A protein surface that mixes hydrocarbon with charge poses a chemical problem: a binder must cover the greasy parts while paying for every polar group it strips of water. Our target, a lipase modulator from Roseateles (possibly a single domain of it), offers such a site, built from helices and neighboring loops. The binder is a 121-residue nanobody.

Target sequence: MDEATRLDVEKLFSLNEPAARVRKQRMLEASLPPDAAREFAALMSRYDHYQEAQFQQLPPGEAAHSRADAMAQFDRLRALRVQYFGALLAERLYGAEEAQQLKLLAQFPIDPRP

Starting nanobody: QVQLQESGGGLVQPGGSLRLSCAASGRTSGILAMSWFRQAPGKEREFVAVALVGINATFYADSVQGRFTVSRDDAKNTVYLQMNSLKPEDTAVYYCAIVQFRDRDSTFIYWGQGTQVTVSA

Co-folded model of the target and the binder:
């Protein structure tokens, strides 16, 4: 399980219609060995609970305008991920992306060089 | 590969307003930031505004703070720059830039072709 797998899960939960999500989940599971398919299904269930918690605790709203507030929001999001996935799985699912987000927060304005 | 399409530039009088748009297409998963830069003739490209994705935060260069607003439409993978109270000093080519997380140790920066904004009487 890695960042690519997590992105696939996120795409599935962006579908508002439950039936469409179930169809896509079944297709992805069919492309996996049985053990991996079970692990993926368990991940989908944990992500569902995490997504609801994120919406309740970090609802969409007015953007942060300071680095300190953005960092606080980032830390709360990371803590929520550890709560719902555990530290090891959260690191595998989100760690590389979070490292890049931290770099962006530390390096404003964004360097325009390629 | 991500492709960016900018629009909304033009000629406007001082004090006027323009809204720039930048639509991202292609492989758009993993976008971490959507931003605006500008380059006036004879000057280096400079940061204008950024909207972070995932973390709901926006930041602005001091020269545009309070006059420009960056926003996103996630369903359309589009970032906007609302420019109010425009001044001749804002005349530049405006570029959209996107930072995308690809995997483990790599991120990519994609640039649009730019759209001209001219503020003159």
């Amino acid at each position: 399980m890695d960042e690519a797998t997590r992105l696939d899960v996120e795409k599935l939960f962006s579908l508002n219609e439950p039936a469409a999500r179930v169809r896509k989940q079944r297709m992805l599971e069919a492309s996996l060995p049985p053990d991996a398919a079970r692990e993926f299904a368990a991940l989908m269930s944990r992500y569902d609970h995490y997504q609801e918690a994120q919406f309740q605790q970090l609802p969409p709203g007015e953007a942060a305008h300071s680095r300190a507030d953005a960092m606080a929001q980032f830390d709360r999001l990371r803590a929520l991920r550890v709560q719902y996935f555990g530290a090891l799985l959260a690191e595998r699912l989100y760690g590389a992306e979070e490292a890049q987000q931290l770099k962006l927060l530390a390096q404003f304005p964004i360097d325009p060089r390629p | 590969q991500v492709q960016l399409q900018e629009s909304g530039g033009g000629l406007v009088q001082p004090g006027g307003s323009l809204r720039l748009s930048c639509a991202a297409s292609g492989r758009t998963s993993g976008i971490l930031a959507m931003s605006w830069f500008r380059q006036a003739p004879g000057k280096e490209r400079e940061f204008v505004a950024v909207a972070l994705v995932g973390i709901n935060a926006t930041f602005y260069a001091d020269s545009v703070q309070g006059r420009f607003t960056v926003s996103r439409d996630d369903a359309k993978n589009t970032v906007y720059l609302q420019m109010n109270s425009l001044k001749p000093e804002d005349t530049a080519v405006y570029y959209c830039a996107i930072v995308q997380f690809r995997d483990r140790d790599s991120t990519f920066i994609y640039w649009g072709q730019g759209t001209q904004v001219t503020v003159s009487a």

All structures and binding effects here are predicted by computation, with no experimental measurement behind them. Numbering runs sequentially along each chain and follows no antibody scheme.

At the start, the nanobody's CDR2 lies along the target's loop at G61 to S66, while L32 in CDR1 and F101 in CDR3 rest on the target helix bearing E97 and Q100. Framework aromatics meet the target's tail. Mutations always belong to the binder, and each variant is made from, and compared with, the best design so far, called the baseline.

We begin with T58L in CDR2, which leaves predicted affinity about level. Threonine hydrogen-bonds to the target's H65, whereas leucine packs against it. Both touch the target's A63 and pair backbone to backbone with its A64. Nonpolar contact seems to compensate for the lost bond, and the baseline keeps threonine.

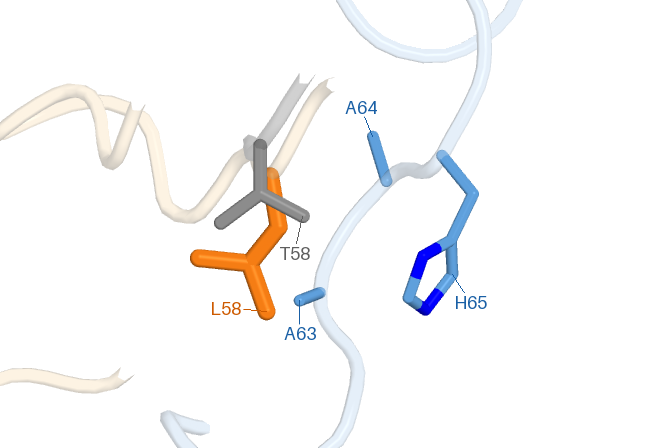
T58L beside target residues A63, A64 and H65, with the old side chain in gray, the new in orange and the target's residues in blue. Each close-up shows one of several predicted models, with close polar atoms joined by dashes; the discussion ignores those that don't recur across predictions.

With L32Y in CDR1, predicted binding is far weaker. Leucine fits against the target's E97, Q100 and L104, but the tyrosine variant cannot be placed reliably, so it has no contacts to read. A long, rigid ring may simply not fit here.

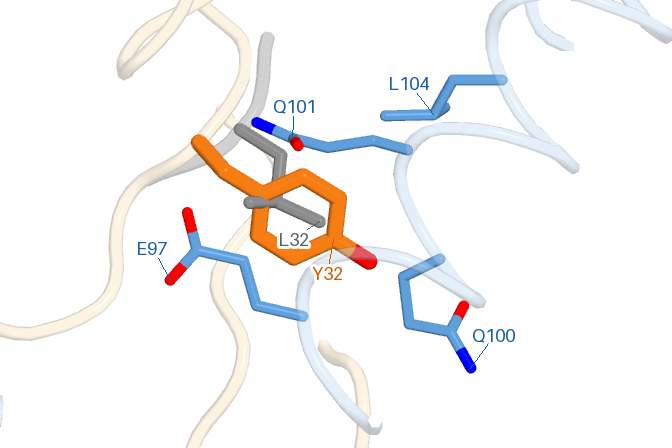
L32Y with target residues E97, Q100, Q101 and L104.

The pair F59Y/F101Q is computed to be strongly unfavorable. In the baseline, F59 in CDR2 lies against the target's H65, S66, R67 and F108, and F101 covers its E3, A96, E97 and Q100. Both mutations add polarity at packing positions, but they come together and leave the binding mode uncertain, so neither can be singled out.

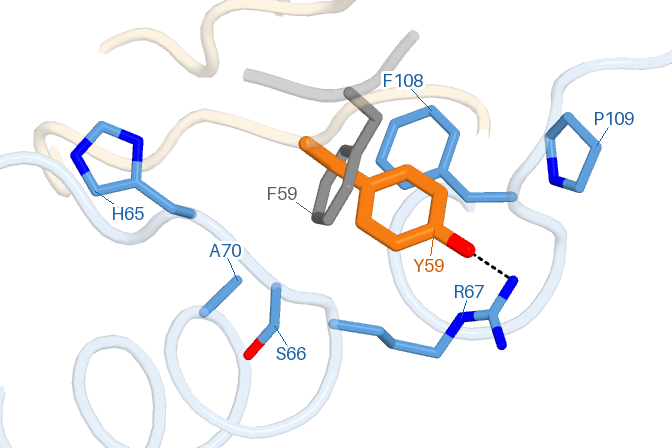
F59Y with target residues H65, S66, R67 and F108.

F59W makes little difference to the modelled interface and is not kept. The larger ring gives up the target's H65, S66 and R67, stays on its F108 and reaches its L105. One set of contacts apparently substitutes for another, suggesting some room for a bigger aromatic.

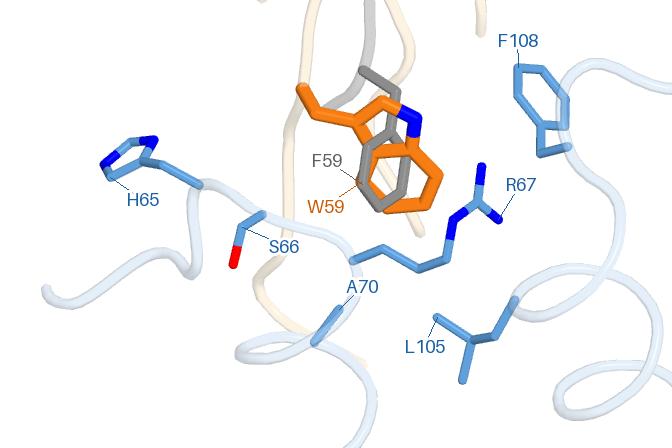
F59W with target residues H65, S66, R67, L105 and F108.

Next comes V50R in CDR2, and predicted affinity rises. Valine packs against the target's F108 and I110, while arginine only grazes its L104 and I110, which hardly explains a gain. Farther away, the binder's R104 in CDR3 forms a salt bridge with the target's E91 and a backbone hydrogen bond to its Q100, so the benefit may be indirect. V50R enters the baseline.

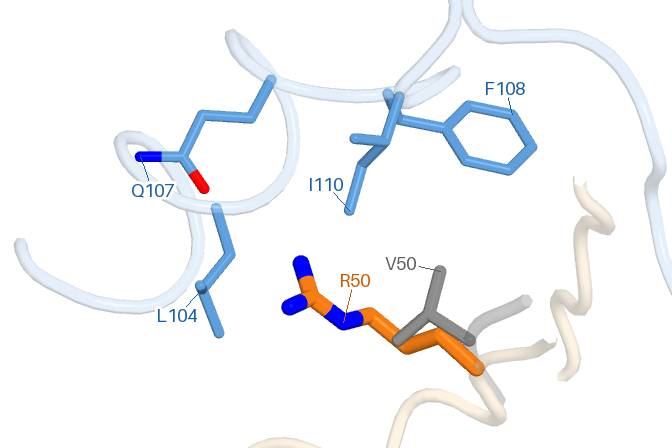
V50R with target residues L104, F108 and I110.

For D103N in CDR3, predicted binding is essentially unchanged. Aspartate and asparagine alike only brush the target's A96 and Q100. The charge seems to matter little at this fringe position, and aspartate stays.

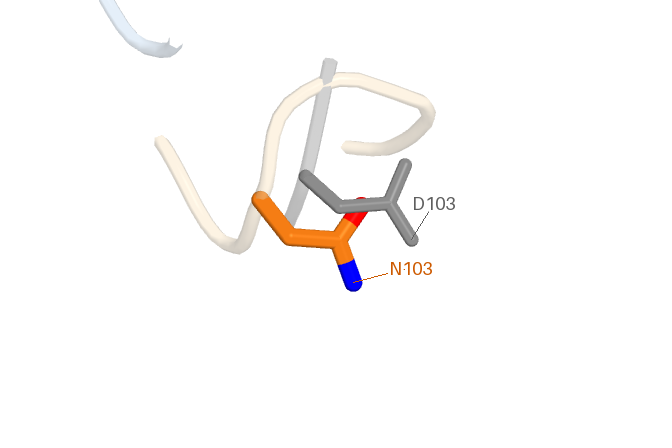
D103N, with no target residue near enough to be drawn.

On introducing G54R in CDR2, the modelled interface improves. Glycine makes only a glancing contact with the target's L77, but arginine reaches its E10 and E97 and forms salt bridges with both. The target's positive R6 and R81 are also close, and the binder's R104 loses its bonds to the target's E91 and Q100. The new attraction presumably outweighs these costs. The baseline now carries V50R/G54R.

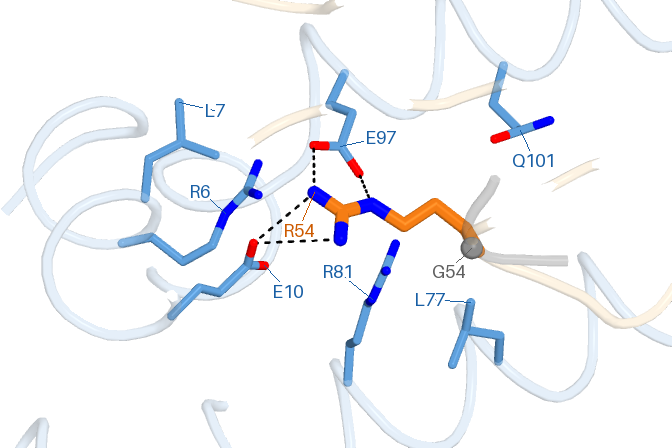
G54R with target residues R6, E10, L77, R81 and E97.

T58L/I109T gives stronger predicted binding. L58 packs on the target's A63 and H65, keeps the backbone pairing with its A64, and hydrogen-bonds to H65 through the main chain. In CDR3, I109 only skims the target's I110 and P112, and threonine makes no lasting contact. The binder's R104 also recovers its bonds to the target's E91 and Q100, and framework W111 gains the target's P114.

T58L alone was neutral, but on an earlier baseline, so we cannot tell whether the gain comes from I109T, from leucine in its new setting, or from both. The two are carried forward together.

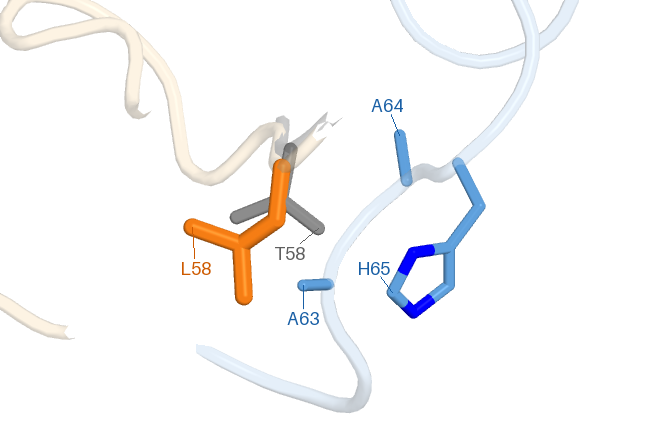
T58L with target residues A63, A64 and H65.

Predicted affinity falls with G30P in CDR1. Proline turns glycine's faint contact with the target's L7 and E97 into real packing, and the binder's T28 gains a hydrogen bond to the target's K11. These contacts do not account for the loss. Perhaps the loop needs a backbone shape that glycine allows and proline forbids.

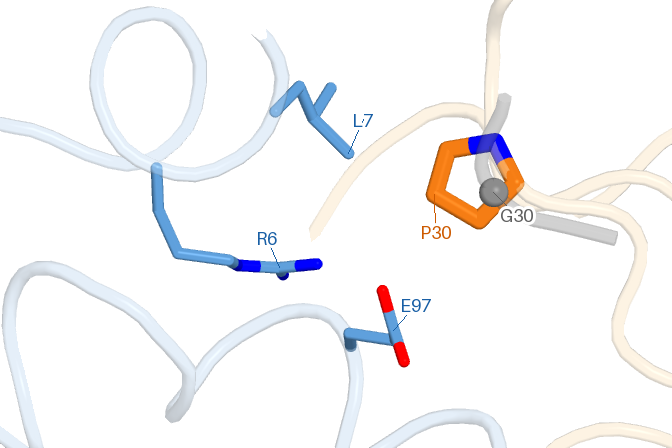
G30P with target residues R6, L7 and E97.

Under L58P, the modelled interface deteriorates sharply. Proline still touches the target's A63, but the backbone pairing with its A64 and the contacts with its H65 vanish. The binder's neighboring A57 and F59 also lose packing on this loop. Proline has no amide hydrogen to donate and restricts the main chain, which probably explains why it disrupts a pairing that threonine and leucine both support.

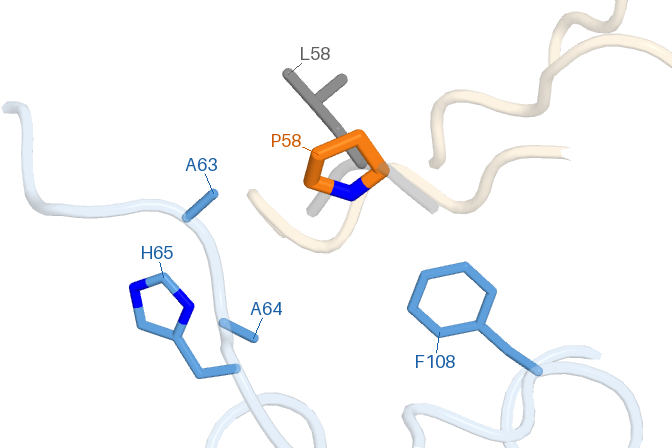
L58P with target residues A63, A64 and H65.

L32Q is computed to be highly unfavorable. Leucine in this baseline packs on the target's E97 and Q100. Glutamine leaves Q100, packs on the target's E97 and L104, and hydrogen-bonds to its Q101 and the backbone of E97. The binder's R104 also loses its salt bridge. New hydrogen bonds need not repay the cost of dehydrating an amide, and together with the tyrosine result this suggests a site suited to leucine's size and nonpolar character.

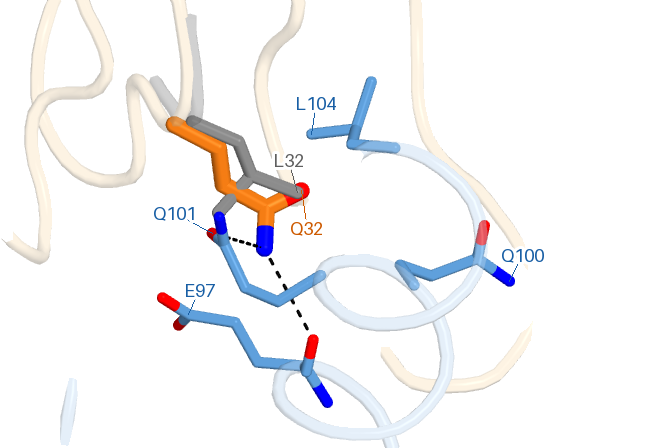
L32Q with target residues E97, Q100, Q101 and L104.

When we make F101R, predicted binding is weaker. Phenylalanine spreads over the target's E3, L7, A96, E97 and Q100. Arginine forms salt bridges with E3 and E97 and a hydrogen bond with Q100, but abandons L7 and A96 and approaches the target's positive R6. Nearby acids do not guarantee that a base will help: here a broad nonpolar face appears to be worth more.

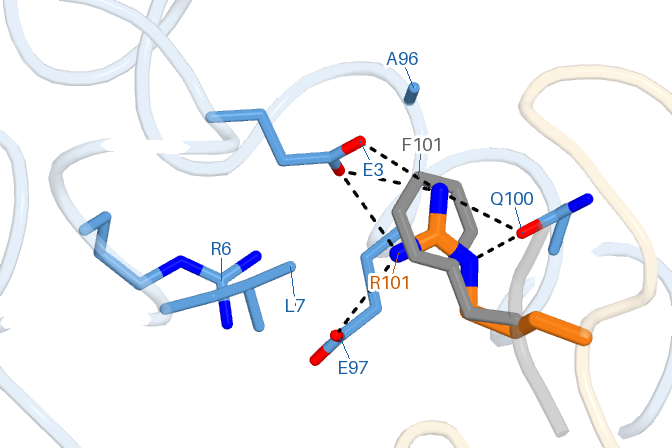
F101R with target residues E3, R6, L7, A96, E97 and Q100.

A57I in CDR2 brings a steep fall in predicted affinity. Alanine sits against the target's A64, whereas isoleucine packs on its A70 and Q73. The binder's I55 loses the target's A70 and picks up its L77, and the binder's L32 comes off the target's Q100. The branched side chain likely crowds its neighbors out of position.

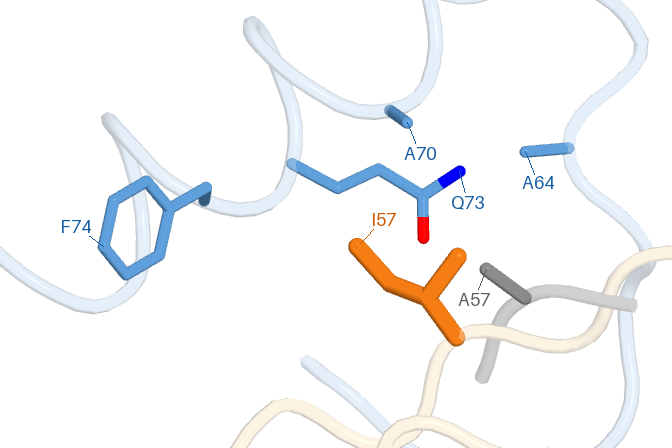
A57I with target residues A64, A70, Q73 and F74.

The combination F59Y/F101L weakens predicted binding. Tyrosine keeps the target's F108 but loses its H65 and S66. Leucine holds the target's A96, E97 and Q100 but no longer reaches its E3 and L7. Both positions give up packing, and since neither mutation is tried alone, their shares of the loss are unknown.

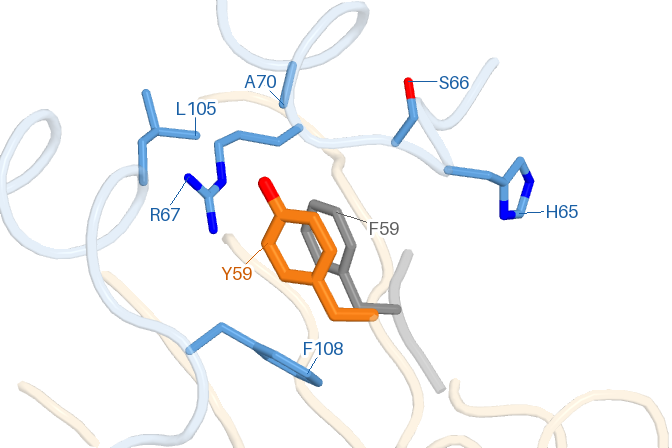
F59Y with target residues H65, S66 and F108.

With F59P, the modelled interface deteriorates badly. Of phenylalanine's partners, only the target's F108 remains, and the binder's A57 and L58 lose packing on the target's A64 and H65, respectively. Tryptophan also left H65 and S66, at no evident cost, so the likelier causes are the missing aromatic bulk and proline's constraint on the backbone.

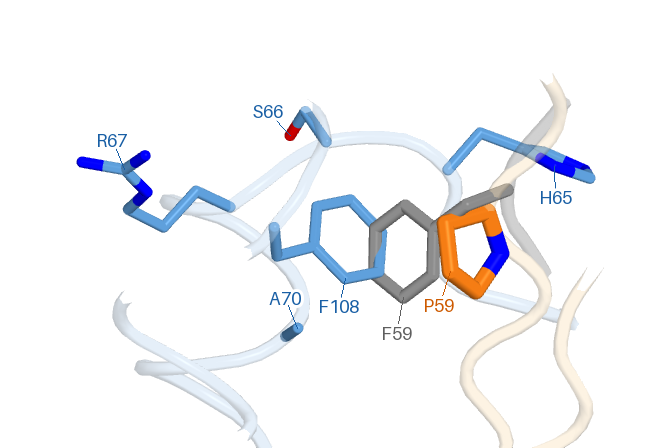
F59P with target residues H65, S66 and F108.

A33R in CDR1 makes predicted binding much weaker. Alanine lies just within reach of the target's L104. Arginine packs on that residue and hydrogen-bonds to the target's Q107 and the backbone of its P114, but the nanobody shifts on the surface and its A57 loses the target's A64. Making room for the long side chain seems to spoil the fit elsewhere.

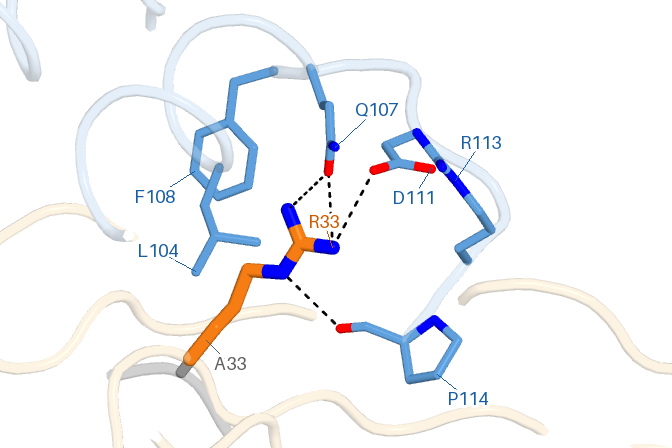
A33R with target residues L104, Q107 and P114.

For L32V/R54F, predicted affinity drops a long way. Valine touches the target's L104 in place of its E97 and Q100. Phenylalanine packs among the target's F74, Q101, L104 and L105, but cannot make arginine's salt bridges with its E10 and E97. The binder's R104 loses its salt bridge too. Lost charge pairing and a shorter side chain at position 32 are both plausible causes, and this variant cannot separate them.

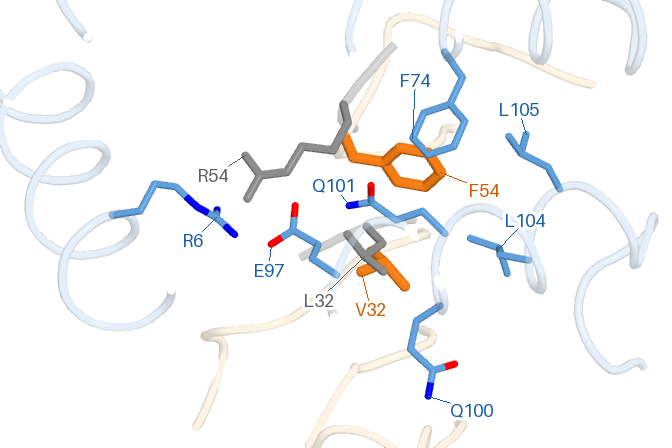
R54F and L32V with target residues F74, E97, Q100, Q101, L104 and L105.

The best design overall is therefore V50R/G54R/T58L/I109T, with a confidently modelled interface and far stronger predicted binding than the starting nanobody.

Final sequence: QVQLQESGGGLVQPGGSLRLSCAASGRTSGILAMSWFRQAPGKEREFVARALVRINALFYADSVQGRFTVSRDDAKNTVYLQMNSLKPEDTAVYYCAIVQFRDRDSTFTYWGQGTQVTVSA

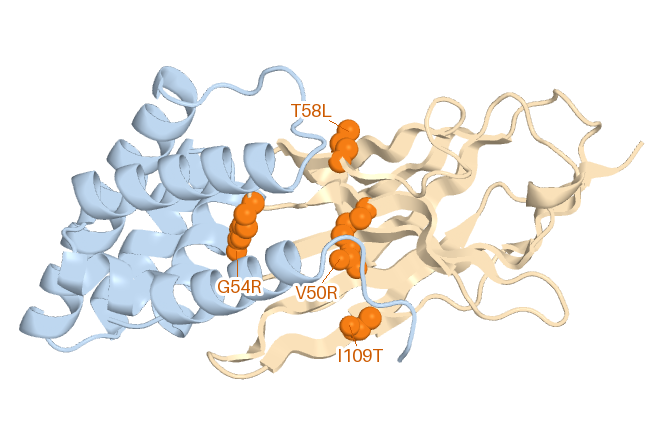
The final complex, with the target in pale blue, the binder in pale orange and the side chains that differ from the start as orange spheres.

What does this target want from a binder? The predictions favor a CDR2 whose backbone pairs with the target's A64 through positions 56 and 58, with a small alanine between them, leucine or threonine at 58, and an aromatic at 59, where phenylalanine and tryptophan fare alike. On the target helix around E97 and Q100, they favor leucine at binder position 32 and phenylalanine at 101. Positive charge suits position 54, within reach of the target's E10 and E97. Arginine at 50 is also favored, for less clear reasons, while threonine at 109 is supported only in combination with L58. The binder's I55, R104 and framework aromatics supply further contacts, but are never varied.

The predictions argue against proline at binder positions 30, 58 and 59, large side chains at 33 and 57, tyrosine or glutamine at 32, and arginine at 101. Above all, they favor preserving the backbone pairing and the close nonpolar fit, since a new hydrogen bond or salt bridge can cost more than it gains when it disturbs them.